The target is a Planctomycetia protein with two leucine-rich repeats, possibly shown here as a single domain.

Target sequence: MLVVHSGCGKPTKAVNSGDAICLAGLAPYHDTHKIDENGRVIEVTLEGRQVDDAALIHLQNLSELRRLSLYGSSITDEGLTKLSGLKYLEGLGLGKTQITDHGLIHLEKMPSLHWVWLTEDPQITDQAVENLKKKALPGLTVYR

Starting nanobody (each chain is numbered sequentially): EVQLVESGGGLVQAGGSLRLSCVASGIGASLFRMAWYRQPPGNERDWVATIMLGSTKYADSVKGRFTVSRDNAKNTLYLQMNSLEPEDTATYYCWDVLEKIWGQGTLVTVSS

Co-folded model of the target and the binder:
Amino acid sequence: MLVVHSGCGKPTKAVNSGDAICLAGLAPYHDTHKIDENGRVIEVTLEGRQVDDAALIHLQNLSELRRLSLYGSSITDEGLTKLSGLKYLEGLGLGKTQITDHGLIHLEKMPSLHWVWLTEDPQITDQAVENLKKKALPGLTVYR
Amino acid sequence: EVQLVESGGGLVQAGGSLRLSCVASGIGASLFRMAWYRQPPGNERDWVATIMLGSTKYADSVKGRFTVSRDNAKNTLYLQMNSLEPEDTATYYCWDVLEKIWGQGTLVTVSS
Repeated sequence: MLVVHSGCGKPTKAVNSGDAICLAGLAPYHDTHKIDENGRVIEVTLEGRQVDDAALIHLQNLSELRRLSLYGSSITDEGLTKLSGLKYLEGLGLGKTQITDHGLIHLEKMPSLHWVWLTEDPQITDQAVENLKKKALPGLTVYR
Repeated sequence: EVQLVESGGGLVQAGGSLRLSCVASGIGASLFRMAWYRQPPGNERDWVATIMLGSTKYADSVKGRFTVSRDNAKNTLYLQMNSLEPEDTATYYCWDVLEKIWGQGTLVTVSS
């Protein structure tokens, strides 16, 4: 008997069927993603100018999503409202996007958010970042 | 559960090149914020480079000679080292900033 039956030589986990529907919607945007041992999507990268607010609709049912990168995308402040249902989202990359100081308001109530990347967003002010840090849940780290 | 394994080290003459790889394994492993450090013989670990979502930063001593990149599909971080100097001799480590996990290291020796 192999001591590592539960972890040794495991086949690639199949994606949860509900999450697979979401991934099918993301595929035209050339996403990459990672799954956990239960087949749930926990990380998605949707980068580049072809990614707009419409792409974010396909993320809404990835209920176990922990990390999302939208670096270099054409998303706007309005698109961020589509992320409100992602209860476990811990890391959010928003660098080189069209979001503004106003968009940061949508991040204030995200219950699991610990890391936000705002790299290459010269339109976002230091004051807005400080306001976000004061209003968000304790422990939020913002990378500029 | 998340593990980092470096490879690609070895002996190279000054002026030469090497590419190091750091493979992250384990379900849930992420390359969202990763760094390279190096430890010269008998010295402390020194920061070399950091890569995070669309940006990279380098120590002054390696700028223009070293390039960090990643392949998300292979869950692999790379360090391309060009124009190597004897002072680059060190054990190189990758570091997962979010999980706070070090790799085991790979030795690079640059001979004159």

All structures and binding effects are computed rather than measured, and they may be mistaken.

Once Ile27→Lys + Ser55→Leu is introduced, the binder is predicted to grip the target more loosely than the starting sequence does. Ile27, in CDR1, originally rests against target Asp36, while Ser55, in CDR2, only grazes target Thr119 and Glu120. The mutant has no reliable pose, so contacts cannot explain the loss, and the starting sequence remains the parent.

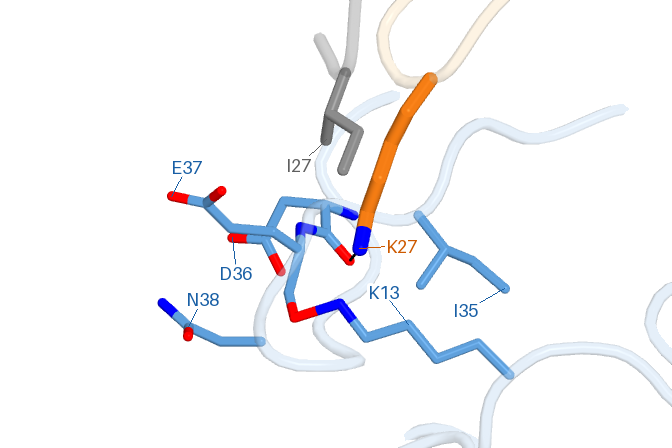
Ile27→Lys near target Asp36 and Glu37, with the old side chain gray, the new one orange and target residues blue. Throughout, dashed lines are the polar contacts of just the one model drawn; the text follows the consensus of the predictions, so the two can differ.

Introduced into CDR1, Ala29→Ser + Phe32→Trp + Arg33→Gln gives a greatly improved predicted affinity. Ser29 forms a backbone hydrogen bond with target Lys34, which alanine hardly reached. Trp32 lies on the same target patch as phenylalanine (Glu43, Arg67, Leu68, Ser69 and Trp117), where its broader ring may fit more snugly. Gln33 trades arginine's hydrogen bond to target Tyr143 for one to Trp117 but still leans on the tyrosine. Binder Ser30 loses its bond to target Glu43. No single mutation can be credited, and all three enter the parent sequence.

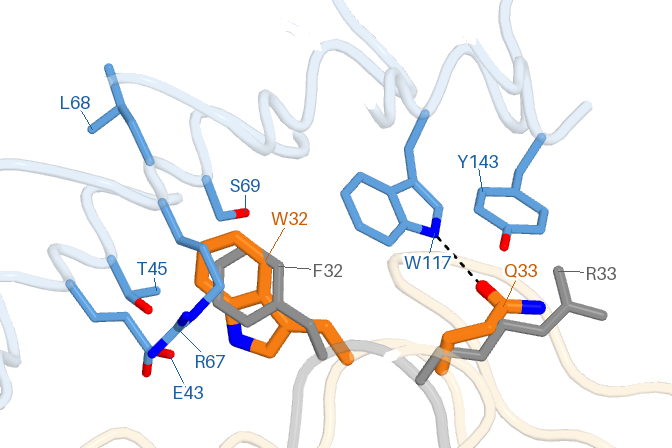
Phe32→Trp + Arg33→Gln with target Glu43, Arg67, Trp117 and Tyr143.

Ser29→Ile + Ser30→Asn + Trp32→Lys versus the parent sequence: much weaker in the prediction. In the parent, these CDR1 residues supply the bond to target Lys34, contact with Arg67 and the broad aromatic contact. No dependable pose emerges, but a flexible, charged lysine is plausibly a poor substitute for a flat ring, especially beside target Arg67.

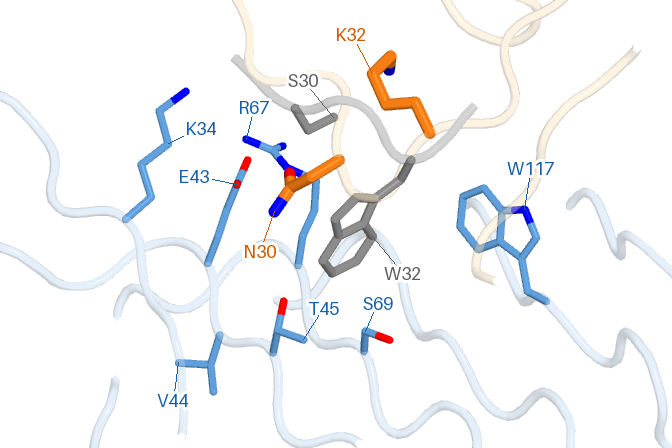
Trp32→Lys + Ser30→Asn with target Lys34, Glu43, Arg67 and Trp117.

What Ile27→Val + Gly28→Asp + Ser30→Ala does to predicted binding is weaken it sharply. The shorter Val27 no longer holds isoleucine's contacts with target Asp36 and Glu37. Asp28 retains the backbone hydrogen bond to target Arg67, and Ala30 still touches that arginine. So small a change in contacts hardly accounts for the loss; CDR1 may need the backbone freedom of glycine.

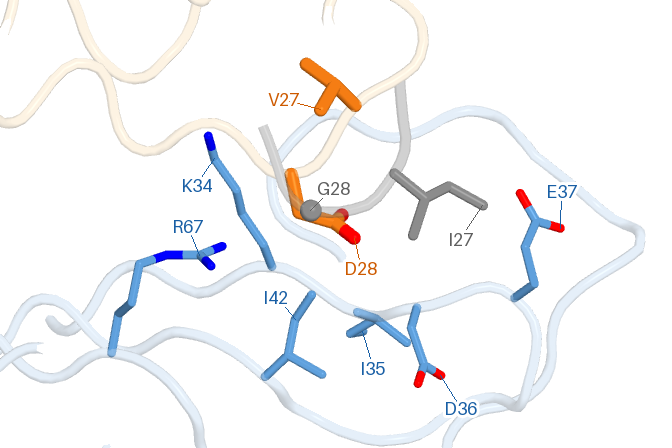
Ile27→Val + Gly28→Asp with target Asp36, Glu37 and Arg67.

Versus the parent sequence, the Gly28→Thr + Gln33→Phe + Met52→Phe variant is expected to be a far weaker binder. Phenylalanine cannot reproduce the side-chain hydrogen bond from Gln33 to target Trp117. A rigid ring also replaces the pliable CDR2 methionine on target Thr119, and a branched residue replaces the glycine bonded to Arg67. Crowding is possible, but the model settles on no pose that could show it.

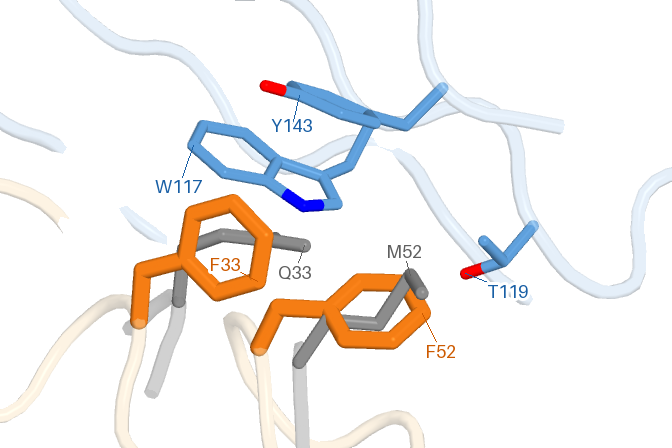
Met52→Phe + Gln33→Phe with target Trp117, Thr119 and Tyr143.

Predicted affinity following Ile27→Phe + Gly54→Ala, with the parent sequence as reference, decreases. Phe27 meets the same target residues as isoleucine, Asp36 and Glu37, and Ala54 in CDR2 now rests on target Tyr71. Binder Ser55 gains a hydrogen bond to target Glu120, while binder Leu53 loses its backbone bond to Thr119. These exchanges do not clearly explain the decline.

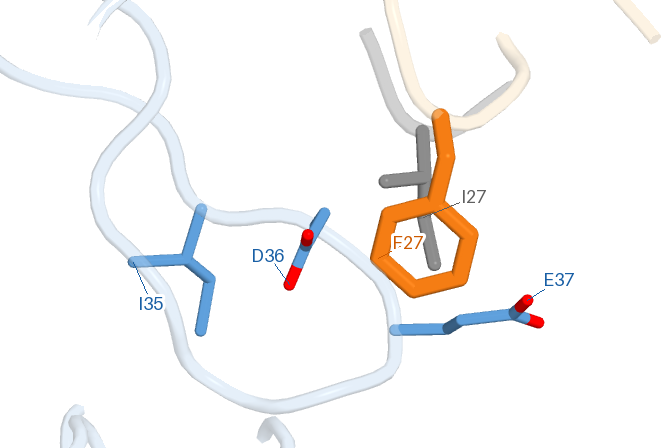
Ile27→Phe with target Ile35, Asp36 and Glu37.

With Gln33→His + Val97→Glu in place, the binder should, by prediction, hold the target more tightly than the parent sequence does. His33 keeps the hydrogen bond to target Trp117 and sets its ring against both Trp117 and Tyr143. In CDR3, Glu97 reaches and hydrogen-bonds to target Tyr143, which valine only brushed. CDR2 also gains bonds, from the Gly54 backbone to target Tyr71 and from Ser55 to Thr119 and Glu120, although Leu53 loses its backbone bond to Thr119. Polar groups that also pack seem to suit these aromatic residues, and both mutations join the parent sequence.

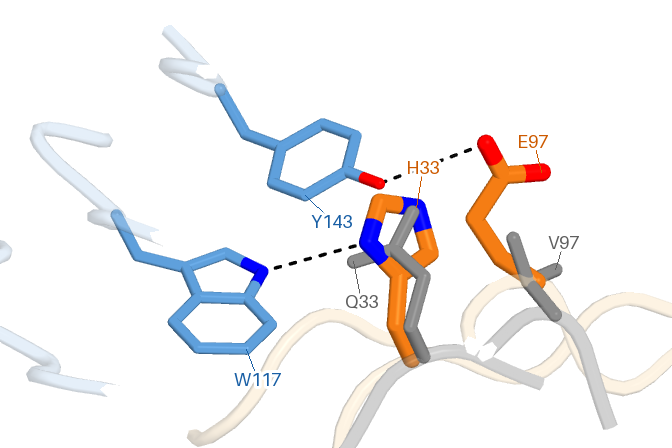
Gln33→His + Val97→Glu with target Trp117 and Tyr143.

In the binder, Gly26→Asp + Gly54→Ser + Ser55→Lys gives a severely compromised predicted affinity. CDR1 position 26 makes no lasting contact either way. Ser54 loses the backbone bond to target Tyr71, and Lys55 gives up serine's bonds to Thr119 and Glu120 without forming a salt bridge to that glutamate. Binder His33 also loses its bond to target Trp117, suggesting that the disturbance spreads beyond CDR2.

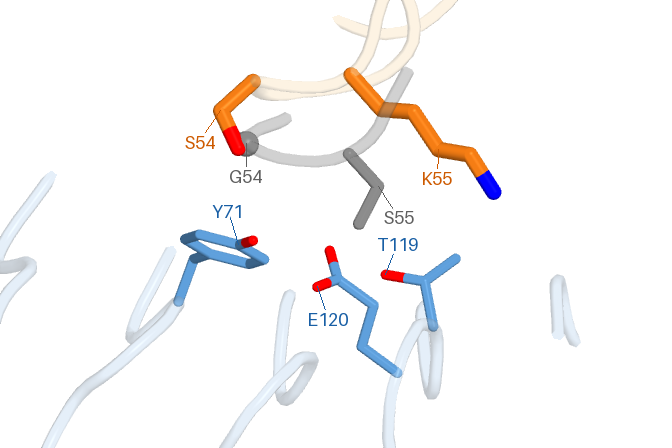
Ser55→Lys + Gly54→Ser with target Tyr71, Thr119 and Glu120.

Ser55→Arg + Glu97→Val against the parent sequence: weaker, as modelled. The long Arg55 bonds to the backbone of target Arg144 instead of to Thr119 and Glu120, and Val97 falls short of Tyr143. Binder His33 and Gly54 lose their hydrogen bonds too, and new backbone bonds elsewhere apparently fail to compensate.

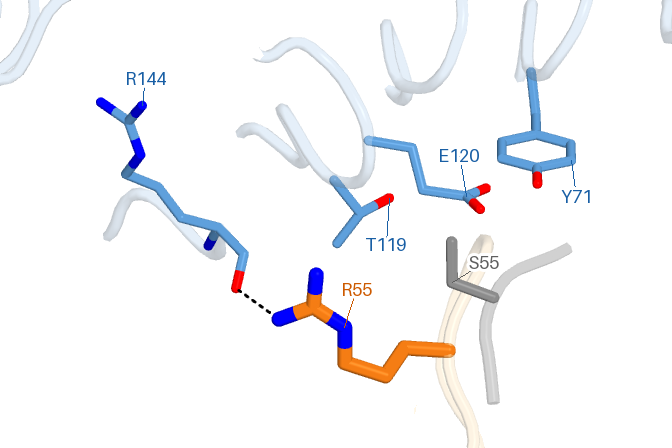
Ser55→Arg with target Thr119, Glu120 and Arg144.

The computed effect of Gly28→Arg + Leu98→Tyr on binding is to weaken it greatly. Arg28 gains contact with target Ile42 and a backbone bond to Arg67, but brings its positive charge close to Arg66. In CDR3, Leu98 lies on target Trp115 and Trp117; tyrosine leaves Trp117, touches Arg67 and hydrogen-bonds to Glu90. The pose shifts, and binder His33 loses its bond to Trp117. Repulsion and added bulk may both contribute.

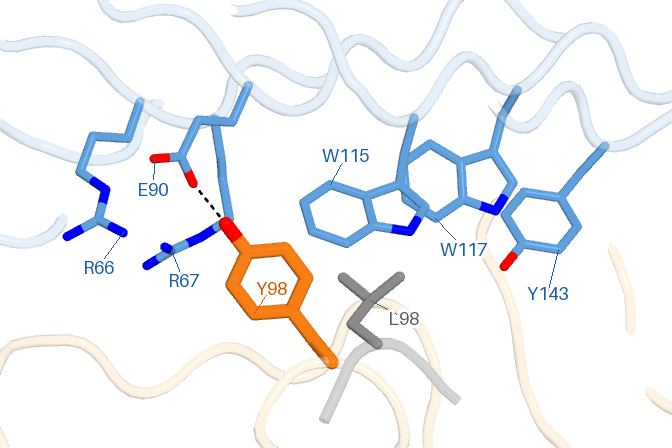
Leu98→Tyr with target Arg67, Glu90, Trp115 and Trp117.

Compared with the parent sequence, Gly54→Ser + Ser55→Met + Glu97→Val is predicted to make a much poorer binder. Ser54 bonds to target Glu47 and rests on Tyr71, in place of glycine's backbone bond. Met55 covers target Thr119 and Glu120 but lacks serine's hydroxyl, and Val97 forfeits the bond to Tyr143. Nonpolar contact seems a poor exchange for hydrogen bonds at these polar sites.

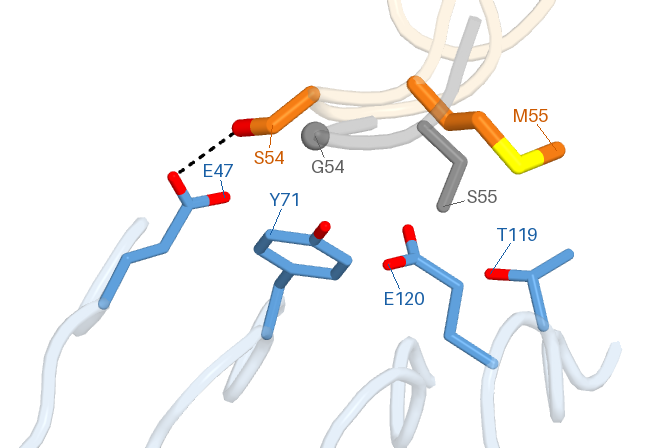
Ser55→Met + Gly54→Ser with target Glu47, Tyr71, Thr119 and Glu120.

Modelled affinity after Lys57→Pro + Leu98→Arg falls steeply from that of the parent sequence. Lys57, in CDR2, barely reaches target Arg144, but proline could distort the backbone there. Arginine puts a charge where leucine meets target Trp115 and Trp117. Without a trustworthy pose, both explanations remain conjecture.

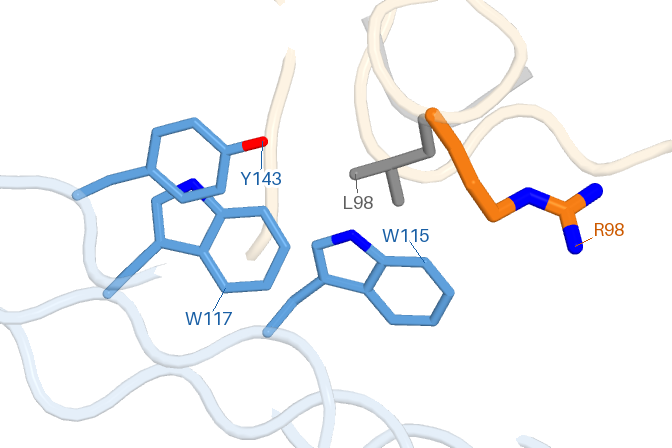
Leu98→Arg with target Trp115, Trp117 and Tyr143.

Once Leu53→Val + Gly54→Ile + Leu98→Phe is introduced, the binder is expected to grip far more loosely than the parent sequence does. Valine shortens the CDR2 side chain lying on target Ser69 and Trp117, isoleucine constrains the backbone that bonds to Tyr71, and phenylalanine adds bulk beside Trp115. The binder is not placed with confidence, but preserving hydrophobic character alone appears insufficient.

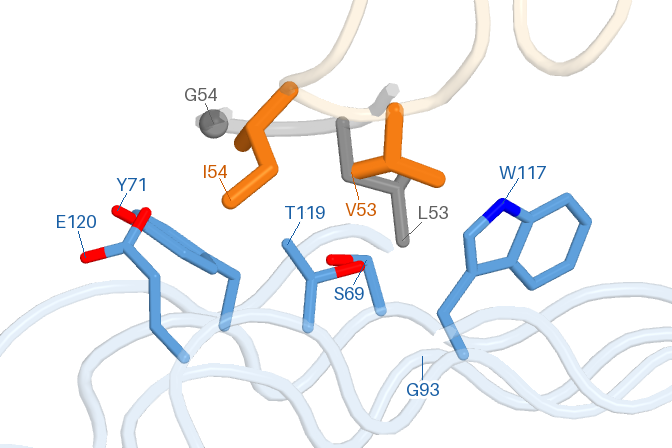
Leu53→Val + Gly54→Ile with target Ser69, Tyr71 and Trp117.

Introduced into CDR1, Gly28→Ala + Ser30→Asp leaves predicted affinity badly compromised. Ala28, much like glycine, only skims the target. Position 30 exchanges serine's contact with target Arg67 for an aspartate against Glu43. Repulsion between the carboxylates is a likely cause, although the loss of glycine may also matter.

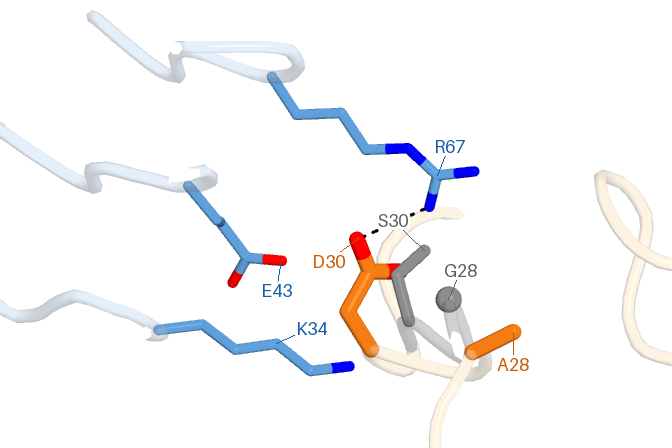
Ser30→Asp + Gly28→Ala with target Lys34, Glu43 and Arg67.

Leu53→Trp + Lys57→Arg versus the parent sequence: weaker by computation. Trp53 extends leucine's footprint to target Leu68 and Tyr71, and Arg57 bonds to the Arg144 backbone. However, binder Trp32 leaves target Leu68 and Ser69, bonding to Glu43 instead, and binder Glu97 loses its bond to Tyr143. The two binder tryptophans may be competing for one surface.

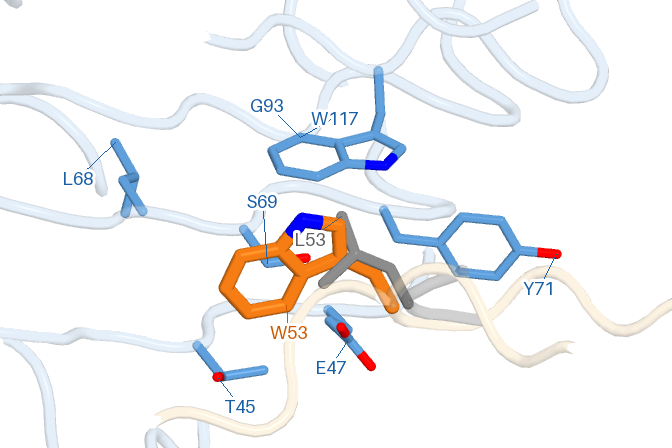
Leu53→Trp with target Leu68, Ser69, Tyr71 and Trp117.

What Gly28→Asp + Leu53→Phe + Gly54→Ser is predicted to do to binding is weaken it. Asp28 forms a salt bridge with target Arg66, Phe53 spreads onto Tyr71 and Gly93, and Ser54 bonds to Glu47. Yet binder Ser55 loses its hold on target Thr119, and position 54 its backbone bond to Tyr71. The added contacts may come at the cost of a well-seated CDR2.

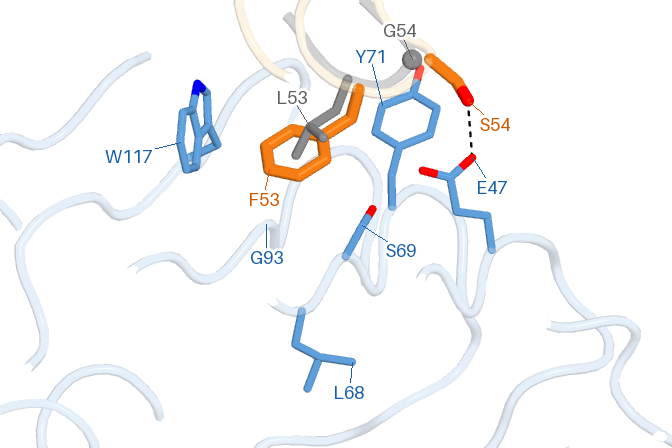
Leu53→Phe + Gly54→Ser with target Glu47, Ser69, Tyr71 and Trp117.

Relative to the parent sequence, the Lys57→Arg + Leu98→Asn variant is probably a far weaker binder, according to the prediction. The first mutation keeps the positive charge near target Arg144, while the second puts a polar amide in place of the leucine on Trp115 and Trp117. No convincing pose is found, so the cause stays unresolved.

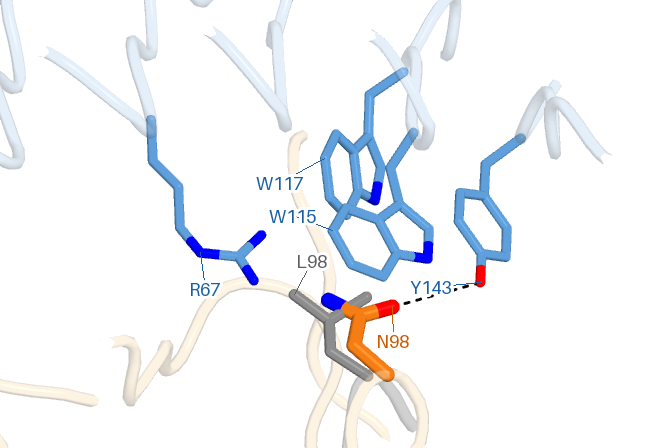
Leu98→Asn with target Arg67, Trp115 and Trp117.

Predicted affinity following His33→Gln + Glu97→Asp + Leu98→Asn is roughly maintained relative to the parent sequence. Gln33 preserves the hydrogen bond to target Trp117, and Asp97 the one to Tyr143. Asn98 still lies on both target tryptophans and adds bonds to Arg67 and Tyr143, perhaps offsetting those lost by binder Ser29 and Ser55. Unlike in the previous step, asparagine is tolerated, so its effect seems to depend on the accompanying mutations. The parent sequence is retained.

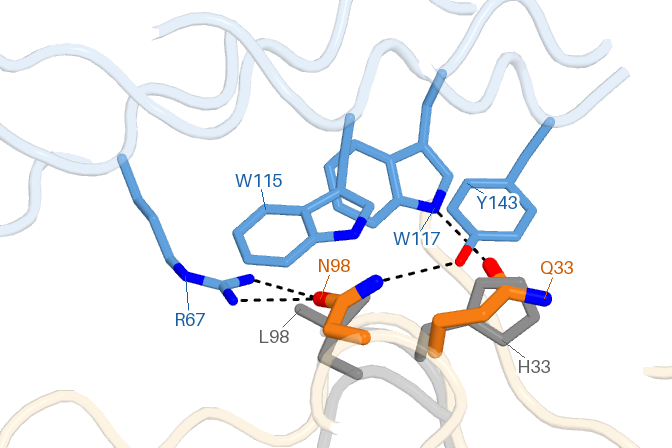
Leu98→Asn + His33→Gln with target Arg67, Trp115, Trp117 and Tyr143.

The best design overall carries Ala29→Ser + Phe32→Trp + Arg33→His + Val97→Glu. It is predicted to bind far better than the starting nanobody, and its modelled interface is moderately confident.

Final sequence: EVQLVESGGGLVQAGGSLRLSCVASGIGSSLWHMAWYRQPPGNERDWVATIMLGSTKYADSVKGRFTVSRDNAKNTLYLQMNSLEPEDTATYYCWDELEKIWGQGTLVTVSS

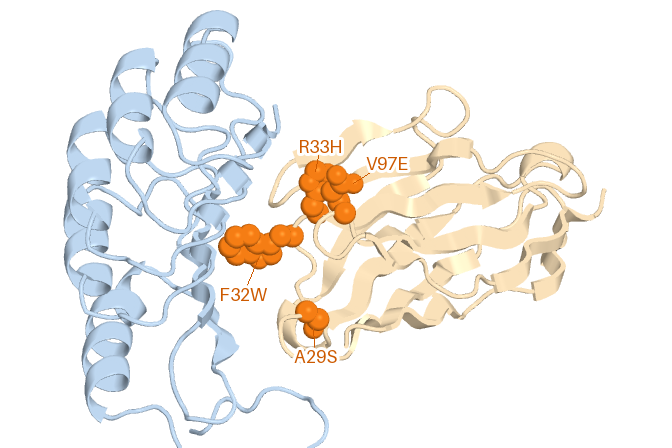
The whole final complex, with the target pale blue, the binder pale orange and side chains that differ from the start as orange spheres.

Since every step combines mutations, preferences at single positions are inferences. The predictions favor a large aromatic residue at binder position 32, spanning the target strands from Glu43 and Arg67 to Trp117. They favor histidine or glutamine at 33 to hydrogen-bond with target Trp117, and a carboxylate at 97 to engage Tyr143. Leucine at 98 suits target Trp115 and Trp117, with asparagine an alternative in only one of the combinations tried.

Around this core, the predictions favor moderately sized hydrophobic residues at binder positions 52 and 53, glycine at 28 and 54, and serines at 29, 30 and 55, which meet target Lys34, Arg67 and the Thr119–Glu120 loop, respectively. Framework Asn75 adds a hydrogen bond to target Lys34. The predictions disfavor an acid at binder position 30 beside target Glu43, a positive charge at 28 beside Arg66, and bulkier side chains at 53 to 55, even when these make new contacts.